The target is the saccharopine dehydrogenase NADP-binding domain-containing protein from Rothia terrae.

Target sequence: MKNVSVLIGAGSIGEAIIRRITTGHTVIVADLNRDNAQRVVETLLNAGFDAQATTVDLAQRASIQELADLASSLGAVTNVI

Starting antibody Fv, numbered sequentially along each chain: VH: QVQLQQPGTDLVKPGASVKLSCKASGYTFTDYNIHWVKQRPGQGLEWIGNIDAGDGYTNQNEKFKNKATLTVDKSSSTAYMHLSSLTSEDSAVYYCAIDANGEDYWGQGTTLTVSS VL: DIVMTQSQKFMSTSVGDRVSVTCKASQNVYGYVAWYQQKPGQSPKALIYSASNRFSGVPDRFTGSGSGTDFTLTISDVQSEDLTEYFCEQDLRLTRTFGGGTKLEIK

This is the structural model for those sequences.
């Protein structure tokens, strides 16, 4: 079973955020704009991480629950950043 | 209602440049990236790139790195794609599109013909 | 780039039938596949996102399935307006890529 890290907010992603992600984790990047999340995911995939982009609206409980359900479907959620 | 308005046709000569427009309405322009897609008859769809309408950051297919330049004008809610050094290979329909959280909106496309 | 292959360029079917359009990715795209319909002279219209979710207003006779590398768009109870072209697309990676298309024709 894979451990899952969830990154919320696809603002600028520096090398420091990449270093916080444990090697071997599956990464979900979530943002209100999925295209922005996908920009971050591209950096992660190029660095050898297993990653995917999705949307989240933090003002909506249902959206947050959908993100949690996605993350749980991929493995054990151990980090939320 | 969300709309992306594109001119229907453009005719240009080889070697010239053209700037294709995509005028957005019915949503907050800076909320979504504008994607550009090329379609040649019989050759399917090719993703050119997208641009963040808020800050102008572009993501681009490497194949189009030296062909296409994407910009936005926030004051007119218009995205532009500049195509340079036109050849017959650039004759195609060009679409702009947005993906707005489970909703998909496409312009009607601009048919570009590069002919002498 | 991730290559999306639709091995059948043309498929024959009849109104009322069930037909399945297939798409293969050159590498794992998880469930990040969309399906589009395109009628002659029109822009593409999205039918399915995330492999299996219908866009708003898409009839439930359109069903998407698959994960990993193998994906299917199934049209149950084919209607005459469905006899047109379908494309798959992956959007796992930043550079989106499309299948070559499958045209449904009357048998």
């Amino acid at each position: 079973m894979k451990n899952v890290s969830v990154l919320i907010g696809a603002g600028s992603i520096g090398e420091a955020i990449i270093r916080r992600i444990t090697t071997g984790h599956t990464v979900i990047v979530a943002d209100l704009n999925r295209d922005n999340a996908q920009r971050v995911v591209e950096t992660l995939l190029n660095a050898g991480f297993d990653a995917q982009a999705t949307t989240v609206d933090l003002a909506q409980r249902a959206s947050i629950q959908e993100l949690a359900d996605l993350a749980s479907s991929l493995g054990a959620v151990t980090n939320v950043i | 209602q969300v709309q992306l308005q594109q001119p229907g046709t453009d005719l240009v000569k080889p070697g010239a440049s053209v700037k294709l427009s995509c005028k957005a309405s019915g949503y907050t322009f800076t909320d979504y990236n504008i994607h550009w897609v090329k379609q040649r008859p019989g050759q399917g769809l090719e993703w050119i790139g997208n641009i963040d309408a808020g800050d102008g950051y572009t993501n681009q297919n490497e194949k189009f790195k030296n062909k296409a330049t994407l910009t936005v004008d926030k004051s007119s809610s218009t995205a532009y794609m500049h195509l340079s050094s036109l050849t017959s290979e650039d004759s195609a329909v060009y679409y702009c599109a947005i993906d707005a959280n489970g909703e998909d909106y496409w312009g009607q496309g601009t048919t570009l013909t590069v002919s002498s | 780039d991730i290559v999306m292959t639709q091995s059948q360029k043309f498929m024959s079917t009849s109104v009322g039938d069930r037909v399945s359009v297939t798409c293969k990715a050159s590498q794992n795209v998880y469930g990040y596949v969309a399906w589009y319909q395109q009628k002659p002279g029109q822009s593409p219209k999205a039918l399915i996102y995330s492999a299996s979710n219908r866009f708003s207003g898409v009839p439930d006779r359109f069903t998407g399935s698959g994960s990993g590398t193998d994906f299917t768009l199934t049209i149950s109870d084919v209607q005459s307006e469905d006899l047109t072209e379908y494309f798959c697309e992956q959007d796992l990676r930043l550079t989106r890529t499309f299948g070559g298309g499958t045209k449904l024709e009357i048998k």

Nothing here rests on binding measurements; every structure and outcome is a prediction.

The first variant, heavy Asn50→His + light Tyr32→Gln + light Arg93→His, is expected to be a much weaker binder than the start. Light Arg93, in CDR-L3, normally reaches along a target helix, forming a salt bridge with Glu42, lying against Leu45 and hydrogen bonding to Asn46. Histidine is shorter and mostly neutral, so it probably cannot do all three. Light Tyr32 also has contacts to lose, with target Arg34, Gln52 and Ala53, while heavy Asn50 only grazes the target. The variant has no reliable pose to show which replacement matters most.

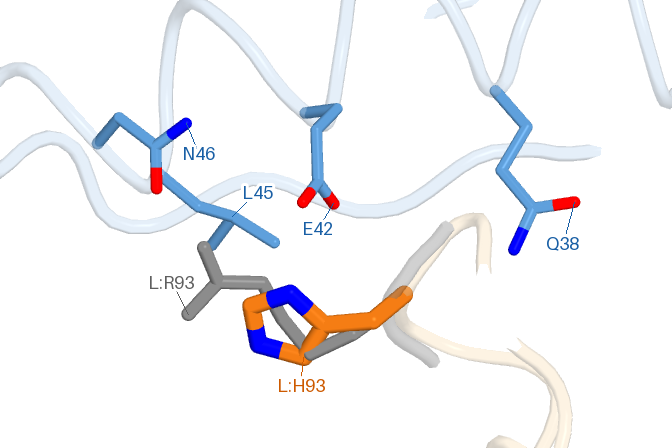
Light Arg93→His near target Gln38, Glu42, Leu45 and Asn46, with the old side chain gray, the new one orange and the target blue. The close-ups each come from a single predicted structure, whose polar contacts are dashed; some don't hold up in repeat predictions, and the text doesn't count them.

Heavy Tyr32→Arg + light Leu94→Gly + light Arg96→Val gives a large predicted loss, with no convincing binding mode. Light Leu94 holds target Glu42 through both packing and a backbone hydrogen bond; glycine removes the side chain and may loosen the loop. Valine cannot reproduce the salt bridge from light Arg96 to target Asp35. Heavy Tyr32 has no steady contact at this stage, so the light replacements are the likelier causes.

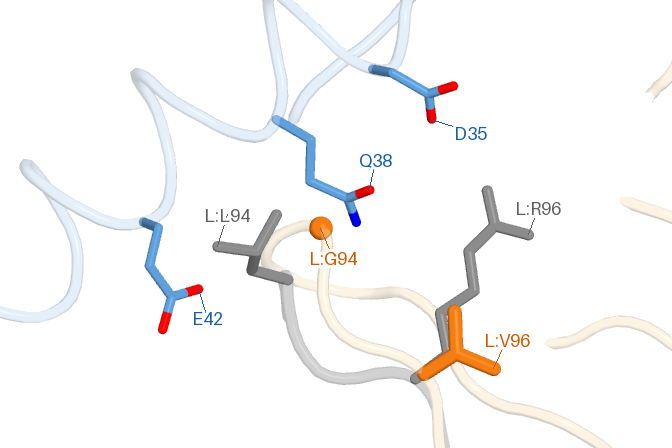
Light Leu94→Gly and Arg96→Val laid onto the earlier pose, with target Asp35, Gln38 and Glu42.

Heavy Asp31→Glu + light Arg93→Asp underperforms badly in silico. No dependable pose emerges, but the heavy replacement is conservative and hardly involves the target. The light one puts a negative charge where arginine paired with target Glu42, plausibly turning attraction into repulsion.

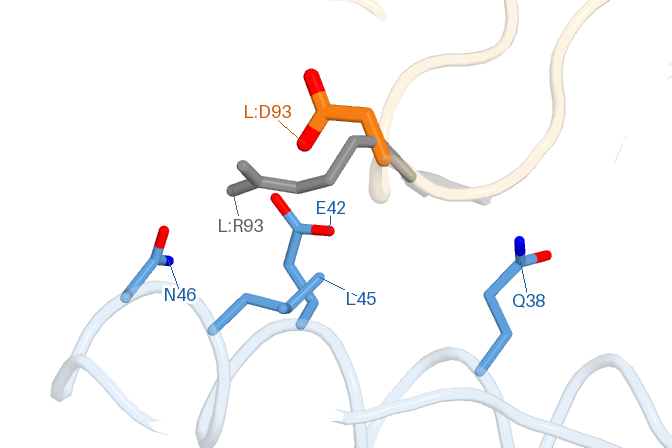
Light Arg93→Asp laid onto the earlier pose, with target Gln38, Glu42, Leu45 and Asn46.

Heavy Tyr57→Trp + light Arg93→His is predicted to destabilize the complex. Heavy Tyr57, in CDR-H2, rests against target Arg39, and tryptophan offers a larger ring that may not fit the same way. Histidine again removes the long, charged light Arg93. With the pose uncertain, either could be responsible, and the start remains the running best.

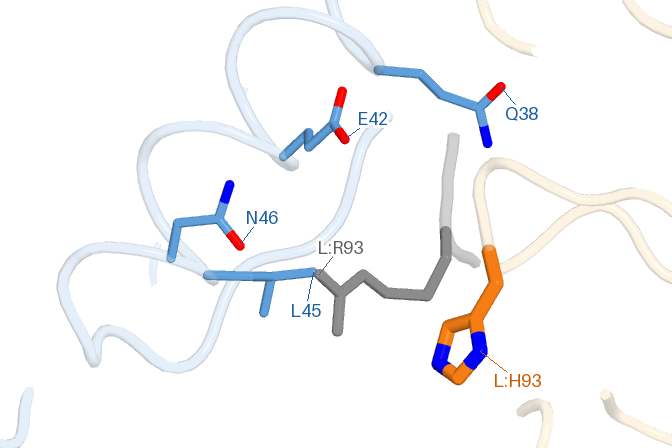
Light Arg93→His beside target Gln38, Glu42, Leu45 and Asn46.

With heavy Asp52→Asn + light Arg96→Tyr there is a predicted gain, and this becomes the running best. Light Arg96 pairs with target Asp35 but also sits near the positive target Arg34. Tyrosine gives up the salt bridge, removes that repulsion, hydrogen bonds to Arg34 and packs against target Gln38, which looks like a worthwhile trade. Heavy Asn52 only brushes target Asn36 and Arg39. Elsewhere, the heavy Asp31 backbone gains a hydrogen bond to target Asn33, while light Tyr30, Tyr32 and Arg93 each lose a contact.

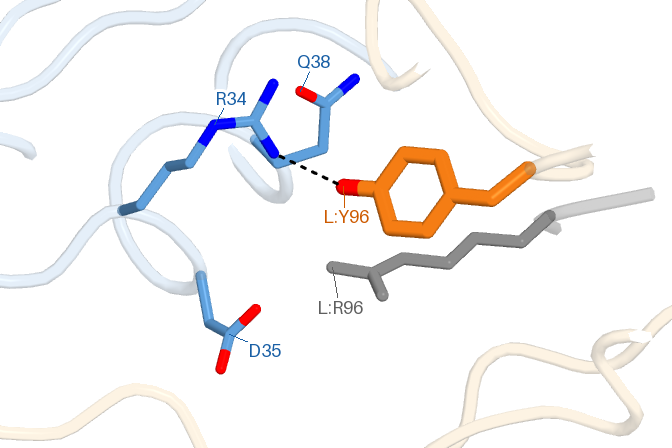
Light Arg96→Tyr among target Arg34, Asp35 and Gln38.

Light Tyr32→Ser + light Leu92→Phe + light Arg93→Glu falls far short of the running best in silico and cannot be placed with confidence. Serine may be too short to keep the hydrogen bonds from light Tyr32 to target Gln52 and the Ala53 backbone. Phenylalanine adds bulk where light Leu92 touches Gln52. Light Arg93 mainly leans on target Leu45 in the running best, but glutamate there would still bring a negative charge near target Glu42.

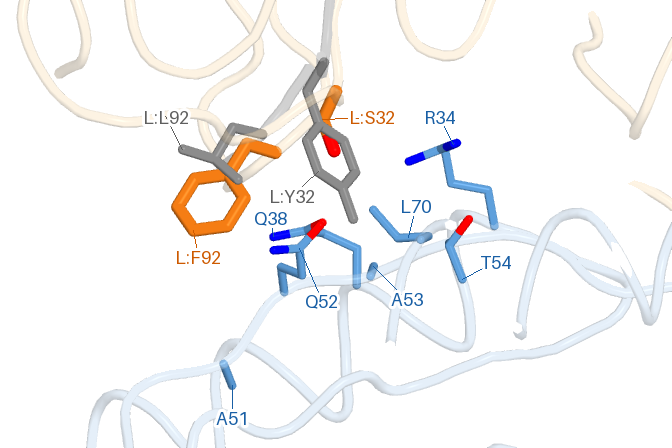
Light Tyr32→Ser and Leu92→Phe near target Arg34, Gln38, Gln52 and Ala53.

A far weaker binder is expected from heavy Asp31→Glu + heavy Tyr32→Arg + heavy Asn33→Gln. In the running best, the first two of these CDR-H1 positions contact target Asn33 and the third packs against target Asp35. Longer side chains throughout may crowd this close approach, although no trustworthy pose is available to check that.

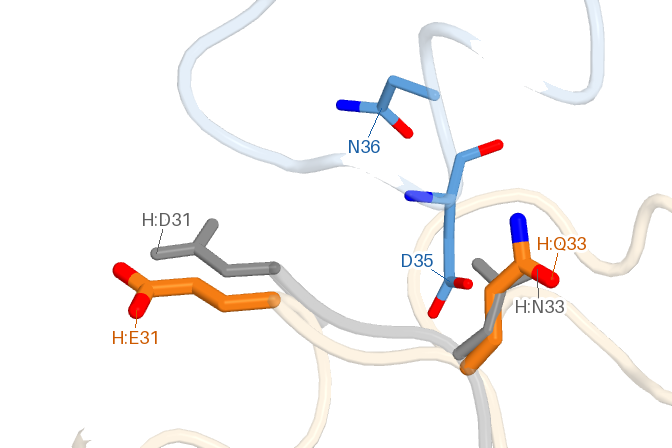
Heavy Asn33→Gln and Asp31→Glu beside target Asp35 and Asn36.

Heavy Asn33→Asp + light Tyr30→Lys + light Leu92→Tyr is predicted to stabilize the complex, and all three are carried forward. Light Lys30, in CDR-L1, exchanges packing on target Gln52 and Leu74 for a salt bridge with Asp50 on a target strand. Light Tyr92 shifts from Gln52 to the hydrophobic target Leu45, and its backbone hydrogen bonds to target Gln38. Heavy Asp33 gains a hydrogen bond to target Asn33 but sits close to the like-charged Asp35, so it may be tolerated rather than helpful.

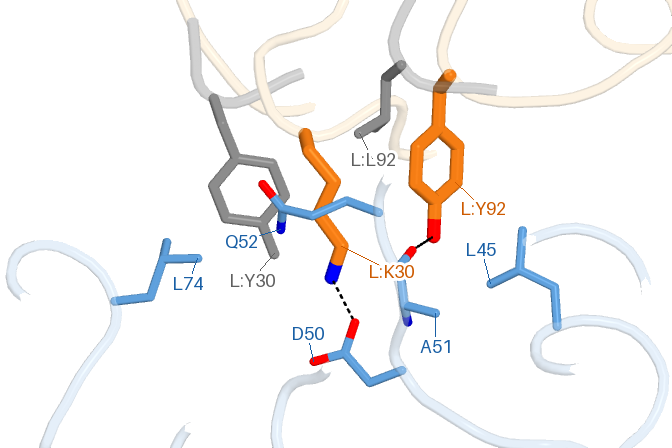
Light Leu92→Tyr and Tyr30→Lys with target Leu45, Asp50, Gln52 and Leu74.

The pair heavy Tyr57→Asp + light Leu94→Val brings a steep predicted loss and no credible pose. Aspartate could in principle pair with target Arg39, but it lacks the broad ring that heavy Tyr57 lays against that residue. Valine is shorter than leucine and branches nearer the backbone, which could disturb how light position 94 meets target Glu42.

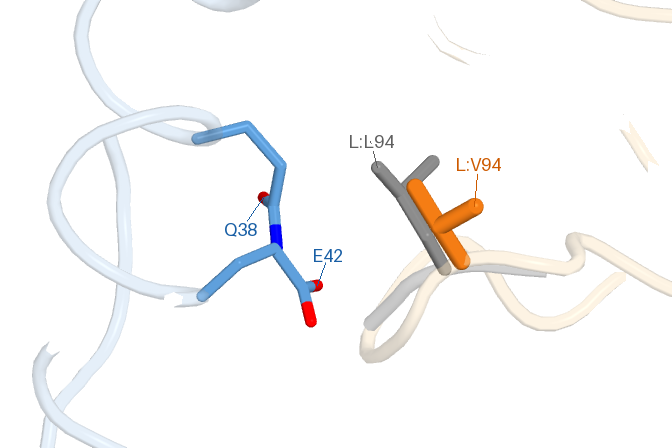
Light Leu94→Val laid onto the earlier pose, with target Gln38 and Glu42.

Heavy Asp33→Glu + light Tyr92→Arg is strongly predicted to destabilize the complex. Heavy Glu33 loses the hydrogen bond to target Asn33 and keeps its charge close to target Asp35. Light Arg92 retains the backbone bond to target Gln38 and adds one to the target Ala51 backbone, but no longer covers Leu45. The added polar contact apparently does not compensate for these losses.

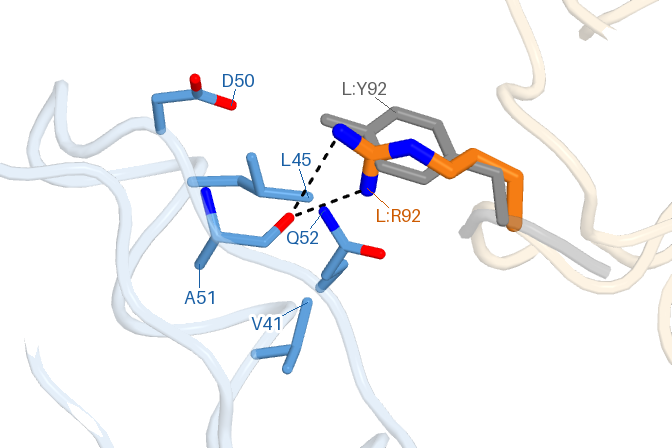
Light Tyr92→Arg near target Leu45, Asp50, Ala51 and Gln52.

Heavy Asn101→Ser + light Tyr32→Asn + light Thr95→Pro outperforms the running best in silico and takes its place. Light Asn32 keeps the hydrogen bond to target Gln52 without the ring's packing, and light Tyr49, in the framework, now packs against and hydrogen bonds to target Glu66. The smaller side chain may let the light chain settle differently. Light Pro95 has no steady target contact but could stiffen CDR-L3, while heavy Ser101 only skims target Leu32 and Thr55. The gain cannot be assigned to any one of them.

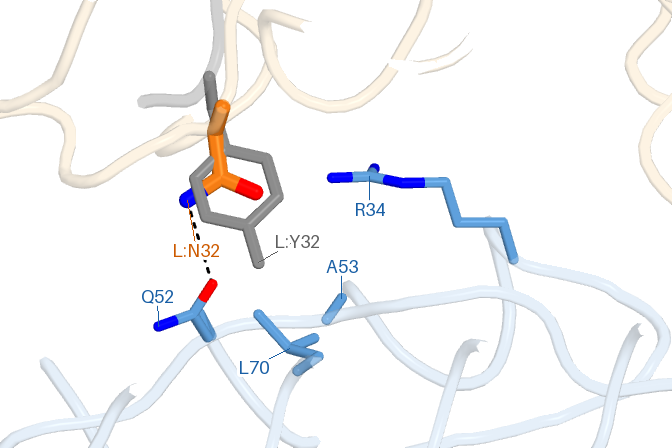
Light Tyr32→Asn near target Arg34, Gln52, Ala53 and Leu70.

Heavy Gly102→Ile + light Gly31→Asn leaves predicted binding about the same, so neither is kept. Light Asn31 adds a hydrogen bond to target Gln52, but light Tyr49 stops packing on target Glu66, and heavy Ile102 loses glycine's faint contact with target Thr55. These small changes may simply cancel.

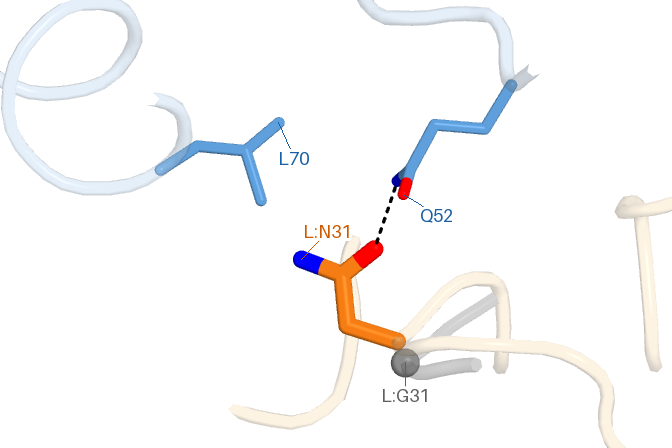
Light Gly31→Asn beside target Gln52 and Leu70.

For heavy Asp33→Glu + heavy Tyr57→Val, the predicted loss is large. Heavy Glu33 touches target Asn33 and still carries its charge near target Asp35, while heavy Val57 scarcely reaches target Arg39. Neighboring contacts also disappear: heavy Asp55 loses its salt bridge to Arg39, and heavy Tyr32 and His35 stop packing on the target. This suggests a wider loosening of the heavy chain's hold.

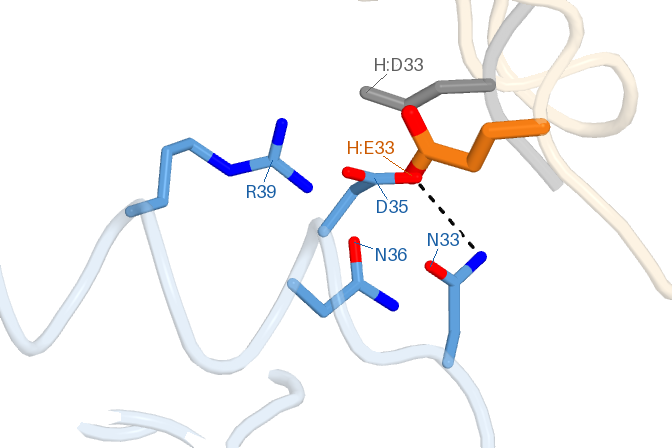
Heavy Asp33→Glu among target Asn33, Asp35, Asn36 and Arg39.

Heavy Tyr32→Leu + heavy Ser101→Thr + light Asp91→Tyr is expected to be a weaker binder. Light Asp91, in CDR-L3, holds target Arg34 with a salt bridge, a backbone hydrogen bond and packing; tyrosine keeps only the packing. Heavy Leu32 largely loses touch with target Asn33, and the light chain's contacts from Asn32 to target Gln52 and from Tyr49 to target Glu66 go too. A new hydrogen bond from heavy Thr101 to the target Leu32 backbone seems too little in return.

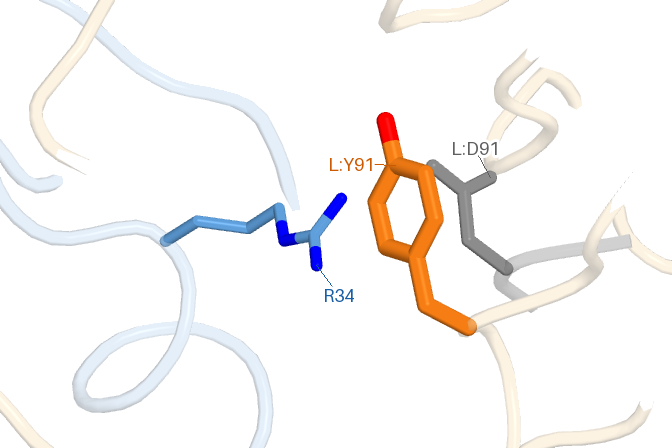
Light Asp91→Tyr next to target Arg34.

Heavy Asn52→Asp + heavy Gly102→Ser + light Asp91→Tyr underperforms by a wide margin in silico. Light Tyr91 again only packs on target Arg34, which now pairs with heavy Asp99. Heavy Asp52 trades a hydrogen bond to target Asn36 for a salt bridge with target Arg39, but heavy Asp55 loses its own, so the new salt bridges merely replace old ones. Heavy Ser102 makes no steady contact. Light Asn32 moves from target Gln52 to the Ala53 backbone, and light Tyr49 loses its hydrogen bond to target Glu66. Losing light Asp91 is a plausible shared cause in both variants that replace it.

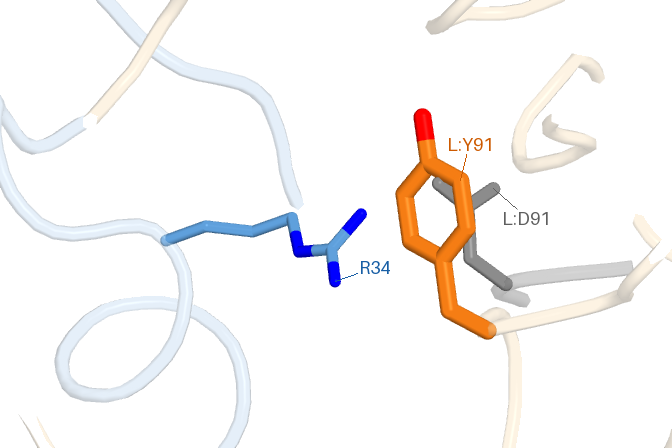
Light Asp91→Tyr facing target Arg34.

The best design overall carries heavy Asn33→Asp + Asp52→Asn + Asn101→Ser and light Tyr30→Lys + Tyr32→Asn + Leu92→Tyr + Thr95→Pro + Arg96→Tyr. It is expected to be a much stronger binder than the start, with moderate confidence in the modelled interface.

Its sequence: VH: QVQLQQPGTDLVKPGASVKLSCKASGYTFTDYDIHWVKQRPGQGLEWIGNINAGDGYTNQNEKFKNKATLTVDKSSSTAYMHLSSLTSEDSAVYYCAIDASGEDYWGQGTTLTVSS VL: DIVMTQSQKFMSTSVGDRVSVTCKASQNVKGNVAWYQQKPGQSPKALIYSASNRFSGVPDRFTGSGSGTDFTLTISDVQSEDLTEYFCEQDYRLPYTFGGGTKLEIK

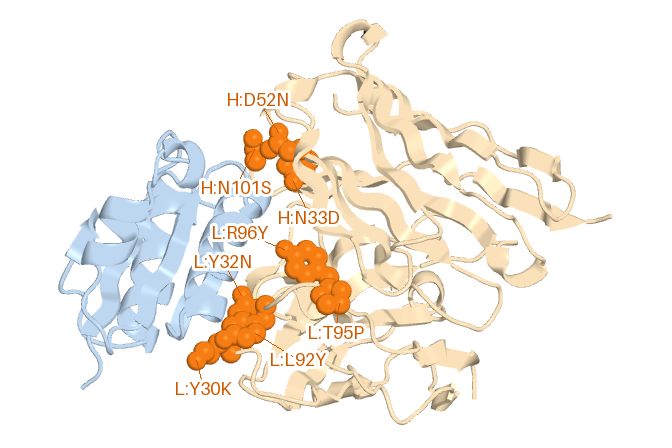
The whole final complex, with the target pale blue, the binder pale orange and side chains that differ from the start as orange spheres.

Because replacements came in groups, the preferences at single positions are inferences. The predictions favor a CDR-L3 matched to the target helix: acidic light Asp91 and neutral, aromatic light Tyr96 at target Arg34, light Tyr92 over Leu45, and long, positive light Arg93 with hydrophobic light Leu94 at Glu42. Along the target strand they favor a positive light Lys30 for Asp50 and a compact amide, light Asn32, for Gln52, with light Tyr49 reaching Glu66 on another helix.

On the heavy side, they favor Tyr57 and acidic Asp55 at target Arg39, neutral Asn52 at Asn36, and Tyr32, a short residue at position 33 and His35 around target Asn33 and Asp35. They argue against replacing light Asp91 or Arg93, shrinking light Leu94, lengthening heavy position 33, or giving up heavy Tyr57. An extra hydrogen bond or salt bridge offers little predicted benefit when it comes at the cost of these contacts.